The target is mitomycin resistance protein McrB from Streptomyces lavendulae: MTSSDGSDLTTLVNVGRSVARYFERIGITEIAQLRDRDPVELYERMSAAFGQRLDPCLLDTVMSAVDQAEGLPARPWWHYTPERKRLLAGEGHDRAGGTAGEGTA

The starting antibody Fv, numbered sequentially along each chain: VH: QVQLVQSGAEVKKPGASVKVSCKASGYNSILRAIHWVRQAPGQGLEWMGRIGALPRYKKYAPRLQDRVTMTRDTSTSTVYMELSSLRSEDTAVYYCARASYLSSGNIEYWGQGTTVTVSS VL: DVVMTQSPLSLPVTLGQPASISCKSSQSLLDVNGINYLNWFQQRPGQSPRRLIYEASNRDSGVPDRFSGSGSGTDFTLKISRVEAEDVGVYYCMQYLETPNTFGQGTRLEIK

A model of the two together, with the target as the first chain:
């Protein structure tokens, strides 16, 4: 209706107030700031801001938000899940144990 | 101890293509964007493009977009840059570089460079 | 594209003396959160570039404290408080606010 304009993140499909707060925590408050961004980078920054690895489904939502900001059609958030699971499964189990001089908080 | 190891030097004729590989290792490297930057002899740095952790999130320099292709094989942690229709002005050292955790545009670590020589 | 202009392009310096390198952008690099999207790199002869400064003023780990970055918006400065022989090389600023990333022309620092 009239409460938010086209720059408000919550006008994006899959982005409600709770998702918008994750973006706000890393300094993203407008759709234009999502252009040219890497969704994995944004998800990692959100996780760091909260001091823990966030729900992996958030990455699906971040991918959707970035795609919409680039002008691609909205998709249901689960459309992104297979791609995300493949990436994070490759990262999460065997590779997270590397600690040679690496600090993970 | 993030490390980017690039493929070896190439000598090419004008009109050919070159494909340079960059294997990223170390802490969370599969989750970071990889940039390509080149440097002609005695010249400055020219950004060619970047490819995200998810390969469909990529950007090319407008000047090169018709000739450059970047791909990423997550199973081997290797990124490739291919430049087609080579000419003598493409003679340069080609660097891959890993983005910082803080921003996909923030180049943090650099590979050793790959010399590509284009000569008739 | 954002144009990055460095000065001077050649900087001969006496050992132990300070050095200062200017970098100007054609548009502001400052975002709404107060972050300047500017890095400084050092390229020693025959080597790959190395990041010295990120976000205009944050020194990388392992970079000597004689290096400092300052400035905001469109005007940025890299300072070396006391130049050492190992500081010889070319210094580049780079903006990463917008694609394409763009570099300054480079400043060649030499010992005179």
């Amino acid at each position: 209706m009239t409460s938010s304009d086209g720059s408000d993140l919550t006008t994006l499909v899959n982005v409600g107030r709770s998702v918008a707060r994750y973006f706000e925590r890393i300094g993203i408050t407008e759709i234009a700031q999502l252009r040219d961004r890497d969704p994995v980078e944004l998800y990692e920054r959100m996780s760091a801001a909260f001091g823990q690895r966030l729900d992996p489904c958030l990455l699906d939502t971040v991918m959707s938000a970035v795609d919409q900001a680039e002008g691609l059609p909205a998709r249901p958030w689960w459309h992104y899940t297979p791609e995300r699971k493949r990436l994070l499964a490759g990262e999460g189990h065997d590779r997270a144990g590397g600690t040679a001089g690496e600090g993970t908080a | 101890q993030v490390q980017l190891v690039q493929s070896g030097a190439e000598v090419k004729k004008p009109g050919a293509s070159v494909k340079v590989s960059c294997k990223a290792s170390g802490y969370n490297s599969i989750l970071r964007a990889i940039h390509w930057v080149r440097q002609a002899p005695g010249q400055g740095l020219e950004w060619m493009g970047r490819i995200g952790a998810l390969p469909r999130y990529k950007k090319y320099a407008p000047r090169l977009q018709d000739r450059v292709t970047m791909t990423r094989d997550t199973s081997t942690s290797t990124v490739y840059m291919e430049l087609s229709s080579l000419r003598s002005e493409d003679t340069a050292v080609y660097y891959c570089a890993r983005a910082s955790y803080l921003s996909s545009g923030n180049i943090e670590y650099w590979g050793q460079g790959t010399t590509v020589t284009v000569s008739s | 594209d954002v144009v990055m202009t460095q000065s001077p392009l050649s900087l001969p310096v006496t050992l132990g003396q300070p050095a200062s390198i200017s970098c100007k952008s054609s548009q502001s690099l400052l975002d709404v959160n107060g972050i300047n999207y500017l890095n400084w790199f050092q390229q020693r002869p025959g080597q790959s570039p190395r990041r010295l400064i990120y976000e205009a003023s944050n020194r990388d780990s392992g970079v000597p404290d004689r290096f400092s970055g300052s400035g905001s918006g469109t005007d940025f400065t890299l300072k070396i408080s006391r130049v050492e022989a190992e500081d010889v090389g070319v210094y580049y600023c780079m903006q990463y606010l917008e694609t394409p990333n763009t570099f300054g022309q480079g400043t060649r620092l030499e010992i005179k």

All structures and binding outcomes here are computed, not measured.

What does heavy-chain Y57→I + Y101→H do? Y57 lies against target P39, V66 and D67 and hydrogen-bonds to D67, while Y101 only grazes target E41, E44, R45 and A48.

Result: Predicted affinity probably falls. The pose shifts and H101 bonds to the backbone of target E102, but I57 makes little contact. Losing the ring and hydroxyl of Y57 may be the cost, though neither swap is tested alone.

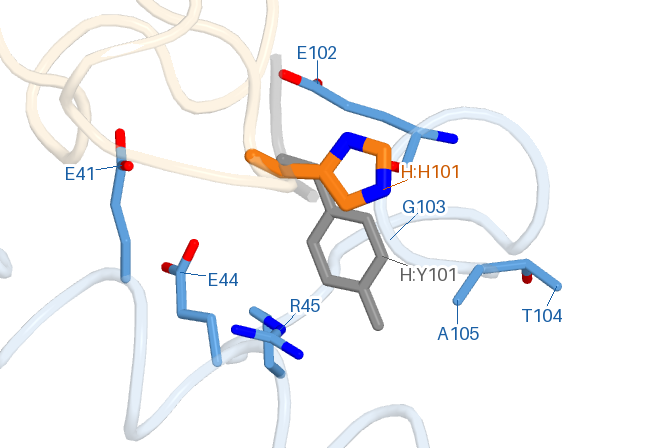
Heavy-chain Y101→H near target E41, E44 and E102, with the old side chain gray, the new one orange and target residues blue. Throughout, dashed lines are the polar contacts of just the one model drawn; only those that persist from model to model count as bonds in the text.

Heavy-chain L54 nestles among target V40, M63, E83 and L87. How does L54→P fare?

Result: The modelled interface probably deteriorates. In a shifted pose, proline keeps V40 and L87 but loses M63 and E83, suggesting it is too short to span this largely nonpolar patch.

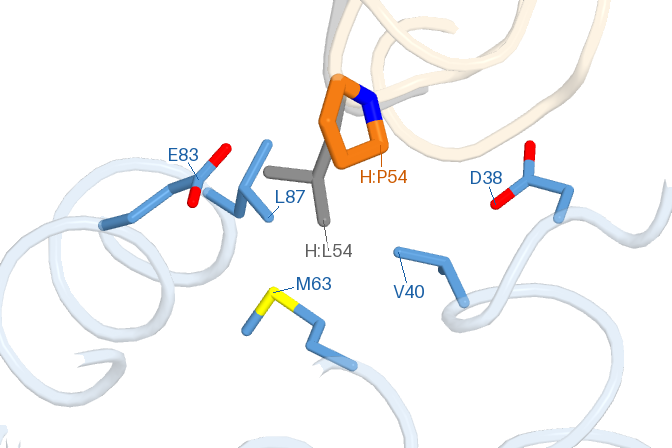
Heavy-chain L54→P with target V40, M63, E83 and L87.

What about heavy-chain L54→H, facing the same patch?

Result: Predicted affinity decreases sharply. The antibody cannot be placed reliably, so there are no contacts to read. A polar ring plausibly suits this patch much less than leucine does.

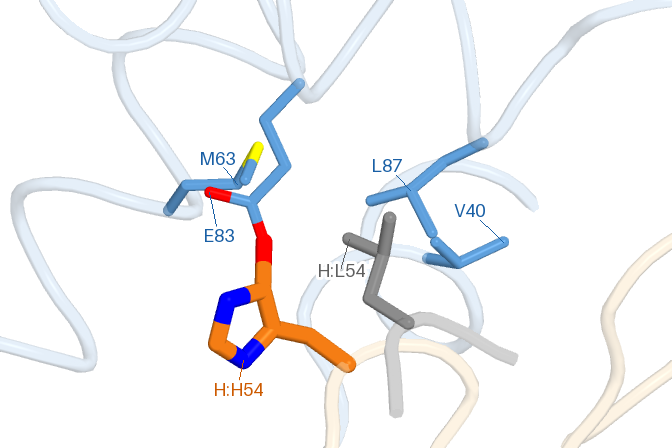
Heavy-chain L54→H with target V40, M63, E83 and L87.

Heavy-chain S103 brushes target E41, and S104 hydrogen-bonds to it through both backbone and side chain. What follows from S103→N + S104→E?

Result: Predicted affinity is about unchanged, and the start remains the working design. The pose shifts, and the N103 backbone bonds to E41. E104 forms a salt bridge with target R37 and bonds to the backbone of target D38, but repulsion from E41 may cancel these gains.

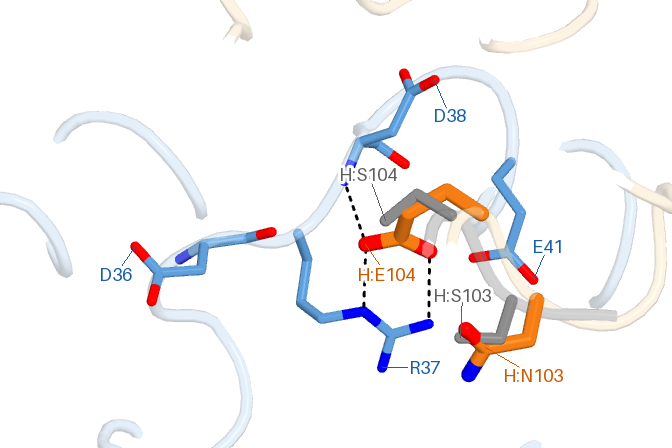
Heavy-chain S103→N + S104→E with target R37, D38 and E41.

Does heavy-chain N28→G + Y101→P matter, given that N28 only skims target E91, and Y101 the target helix from E41 to A48?

Result: The modelled interface improves, and this becomes the working design. G28 has no steady contact and P101 just grazes target E44, but heavy-chain L102 now rests on target E44 and R45, and heavy-chain Y57 reaches target M63. Glycine frees a backbone and proline restricts it, so the benefit may come from loop shape, through either swap or both.

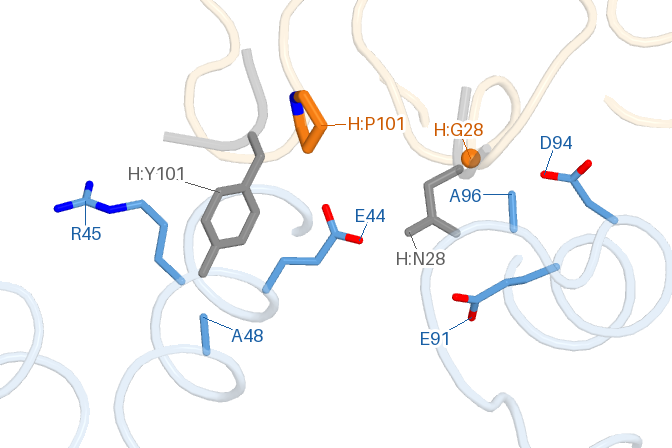
Heavy-chain N28→G + Y101→P with target E44, R45 and E91.

Heavy-chain I30 leans on target G90, E91 and D94, while G28 has no steady partner. What does G28→N + I30→T bring?

Result: Predicted affinity probably decreases. N28 skims E91 and T30 bonds to the G90 backbone. Elsewhere, heavy-chain Y57 leaves target M63 and light-chain T99 loses its hydrogen bond to target D36, which may outweigh the gains.

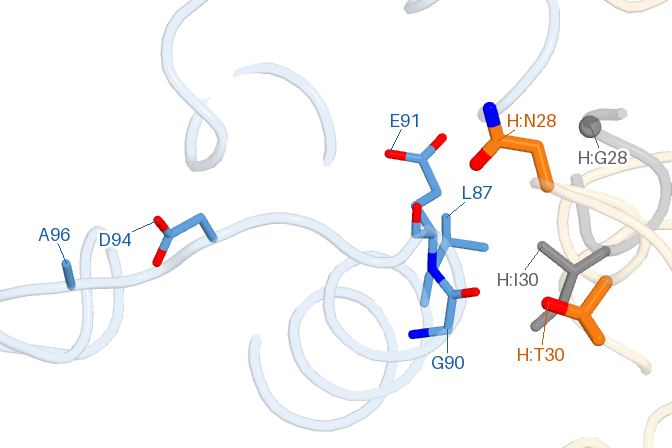
Heavy-chain G28→N + I30→T with target G90, E91 and D94.

And if that glycine alone changes, by heavy-chain G28→T?

Result: The modelled interface probably deteriorates. T28 hardly reaches target D94 and, despite new contacts elsewhere, heavy-chain I30 loses target E91. The loop may prefer glycine's flexibility to a branched side chain.

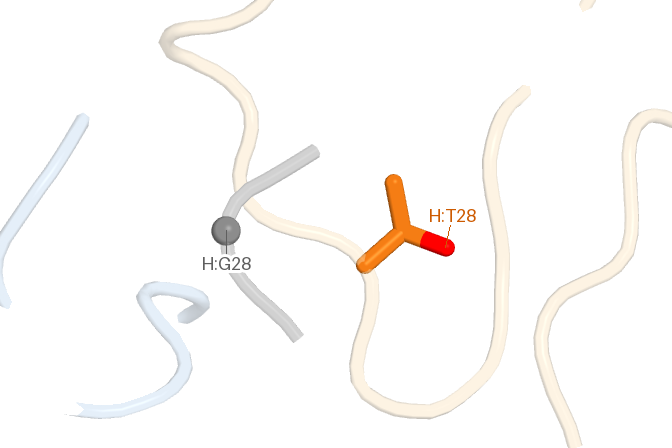
Heavy-chain G28→T, with the old binder laid onto the new pose and no target residue near enough to draw.

How do heavy-chain L54→P + S104→E behave together? L54 covers target V40, M63, E83 and L87; S104 meets target D38 and bonds to E41.

Result: The pair is predicted to weaken binding greatly. P54 again loses M63 and E83, while E104 bridges to target R37 but gives up the E41 bonds and sits near negatively charged D38. Poorer packing and repulsion may compound each other.

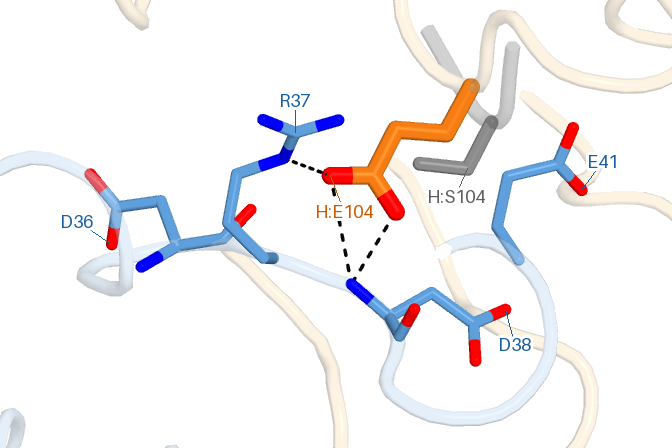
Heavy-chain S104→E with target R37, D38 and E41.

Heavy-chain R56 forms salt bridges with target D67 and E83, and heavy-chain P101 grazes target E44. What happens with R56→L + P101→N?

Result: Predicted affinity falls. N101 makes the same faint contact as proline, while uncharged L56 loses both bridges, which is the likelier cause.

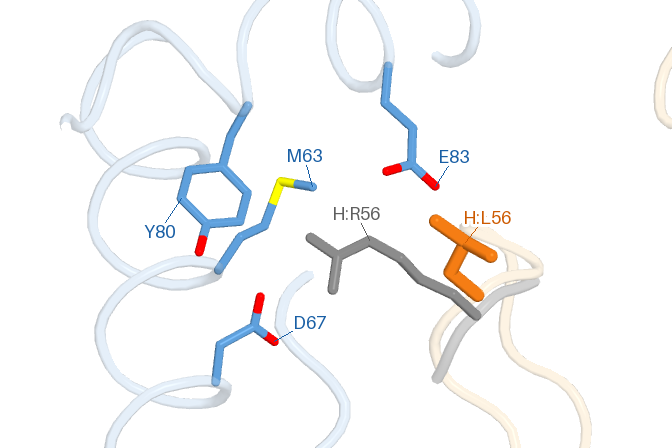
Heavy-chain R56→L with target D67, Y80 and E83.

What comes of heavy-chain L102→G + S104→A? L102 lies along target E44, R45 and A48, while S104 touches target D38 and bonds to E41.

Result: Predicted affinity rises slightly, and both swaps are kept. The G102 backbone hydrogen-bonds to E44, and A104 retains serine's packing and backbone bond. A close backbone approach may matter more here than the lost side-chain contacts.

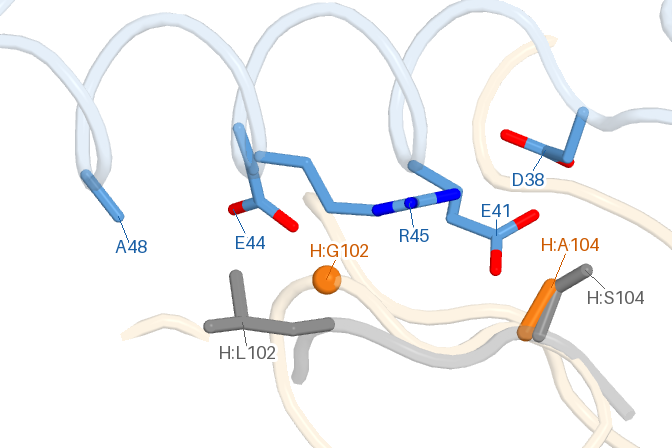
Heavy-chain L102→G + S104→A with target D38, E41 and E44.

Light-chain N33 makes glancing contact with target I26, G27 and R45. What does N33→L change?

Result: The swap is predicted to boost binding slightly and joins the working design. L33 settles against I26 and G27, a nonpolar spot that plausibly rewards fuller packing.

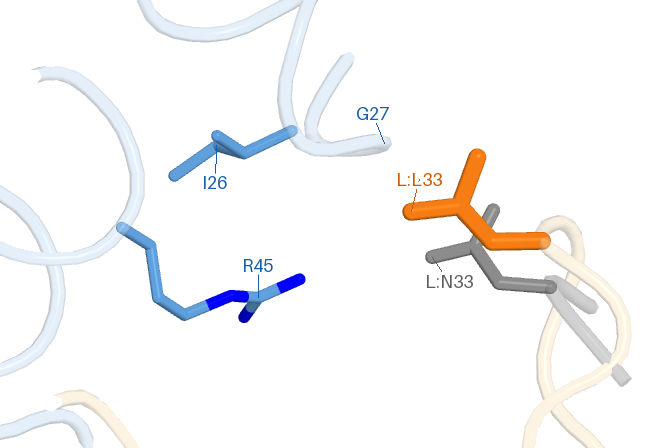
Light-chain N33→L with target I26, G27 and R45.

Heavy-chain G26 and P101 lightly touch target D94 and E44, respectively. How does G26→Y + P101→Y turn out?

Result: The modelled interface deteriorates. Y26 finds no steady partner, while Y101 presses on target E44 and T104. Heavy-chain I30, L31 and R50 lose contacts with target E91, L87 and D36, respectively, so the added bulk may unseat other residues.

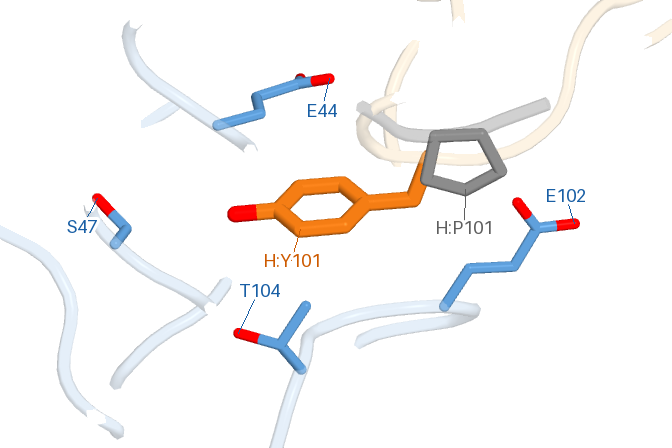
Heavy-chain P101→Y with target E44, E102 and T104.

What about heavy-chain S103→N + light-chain V32→T, where the old residues just brush target E41 and G27, respectively?

Result: This design is predicted to diminish binding. T32 remains peripheral. N103 lies against E41, but heavy-chain G102 loses its bond to target E44 and heavy-chain A104 its packing on E41, hinting that asparagine disturbs this version of the loop.

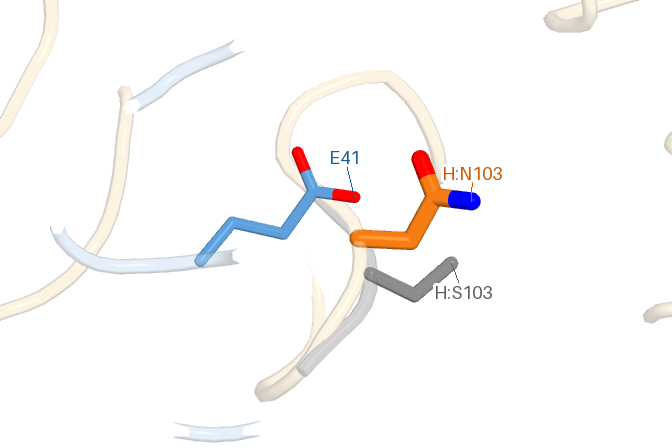
Heavy-chain S103→N with target E41.

Heavy-chain I30 rests on target G90, E91 and D94, and light-chain L33 on target I26 and G27. What does the more polar pair I30→T + L33→Q do?

Result: Predicted affinity holds about level, and the working design stays. T30 hydrogen-bonds to target D94 and E102. Q33 keeps leucine's contacts, suggesting that fit matters more there than being nonpolar.

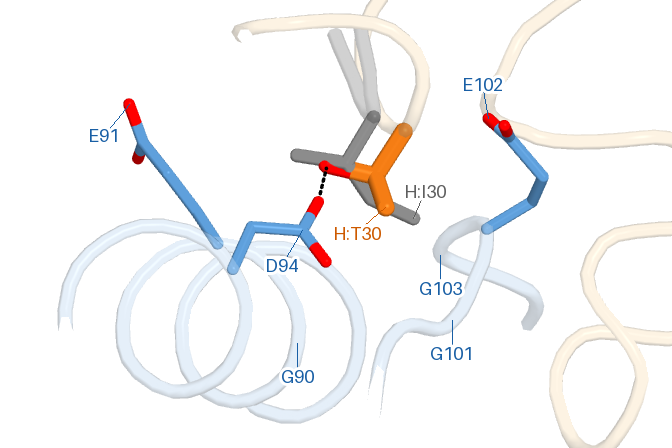
Heavy-chain I30→T with target D94, G101 and E102.

How does heavy-chain I30→R + K59→H compare? I30 has those same contacts, and K59 forms salt bridges with target D36 and E70.

Result: Predicted binding changes little, and neither swap is kept. R30 bridges to target D94, while H59 trades lysine's bridges for hydrogen bonds to D36. Gain and loss may balance.

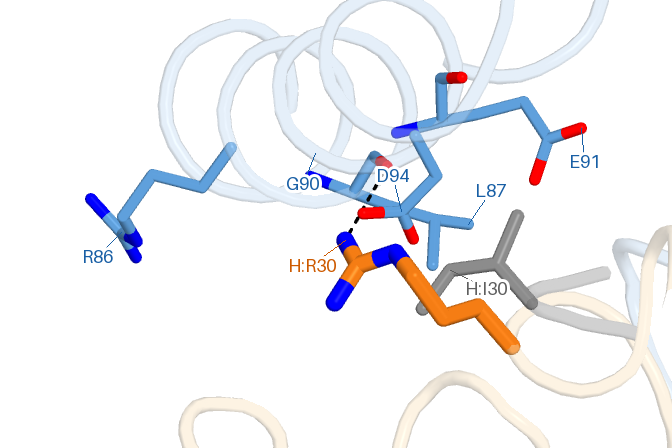
Heavy-chain I30→R with target L87, G90 and D94.

Heavy-chain L31 sits against target L87 and E91, and heavy-chain S103 skims target E41. What is the effect of L31→Y + S103→A?

Result: Predicted affinity decreases. Y31 keeps leucine's partners and adds a hydrogen bond to E91, and A103 still skims E41. Heavy-chain A104 loses its backbone bond to E41, a possible cause, though the contacts do not clearly explain the drop.

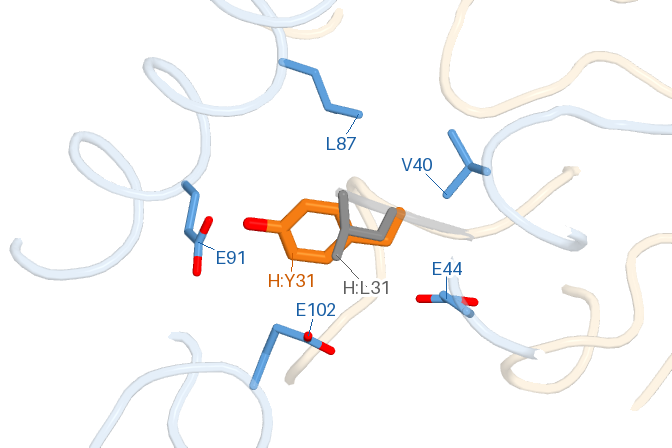
Heavy-chain L31→Y with target L87, E91 and E102.

The best design carries heavy-chain N28→G + Y101→P + L102→G + S104→A and light-chain N33→L. Its interface is confidently modelled, and its predicted affinity is far above the start's. Its sequence: VH: QVQLVQSGAEVKKPGASVKVSCKASGYGSILRAIHWVRQAPGQGLEWMGRIGALPRYKKYAPRLQDRVTMTRDTSTSTVYMELSSLRSEDTAVYYCARASPGSAGNIEYWGQGTTVTVSS VL: DVVMTQSPLSLPVTLGQPASISCKSSQSLLDVLGINYLNWFQQRPGQSPRRLIYEASNRDSGVPDRFSGSGSGTDFTLKISRVEAEDVGVYYCMQYLETPNTFGQGTRLEIK

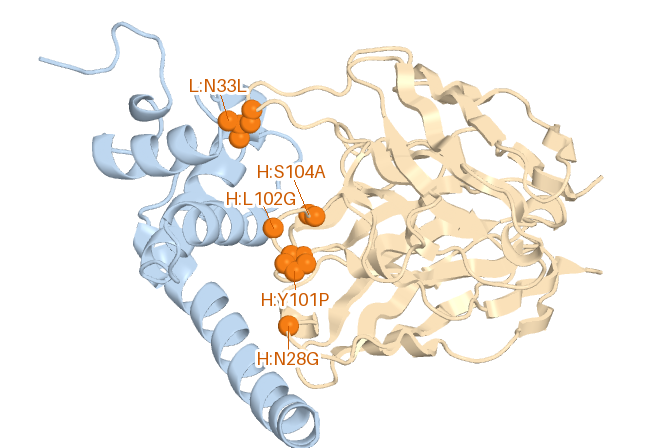
The final complex, with the target pale blue, the binder pale orange and side chains that differ from the start as orange spheres.

Against this target, the predictions favor a nonpolar core flanked by positive charge. Heavy-chain L54 spans target V40, M63 and L87, heavy-chain Y57 offers a ring and a hydrogen bond around target P39 and D67, and heavy-chain I30 and L31 cover the target helix from L87 to D94. Heavy-chain R32 pairs with target E44, R56 with target D67 and E83, and K59 with target D36 and E70. Heavy-chain R50 and light-chain T99 also hydrogen-bond to D36.

They also favor heavy-chain glycine 28 together with proline 101, small residues at heavy-chain 102 to 104 that let the backbone bond to target E41 and E44, and a side chain at light-chain 33 that fits against target I26. Heavy-chain 30 appears more tolerant, depending on the accompanying swap. Although paired swaps leave individual blame uncertain, the predictions argue against proline or histidine at heavy-chain 54, giving up heavy-chain R56 or Y57, and adding bulky rings at heavy-chain 26, 31 or 101. Glutamate at heavy-chain 104, beside the target's own acids, brings no predicted gain.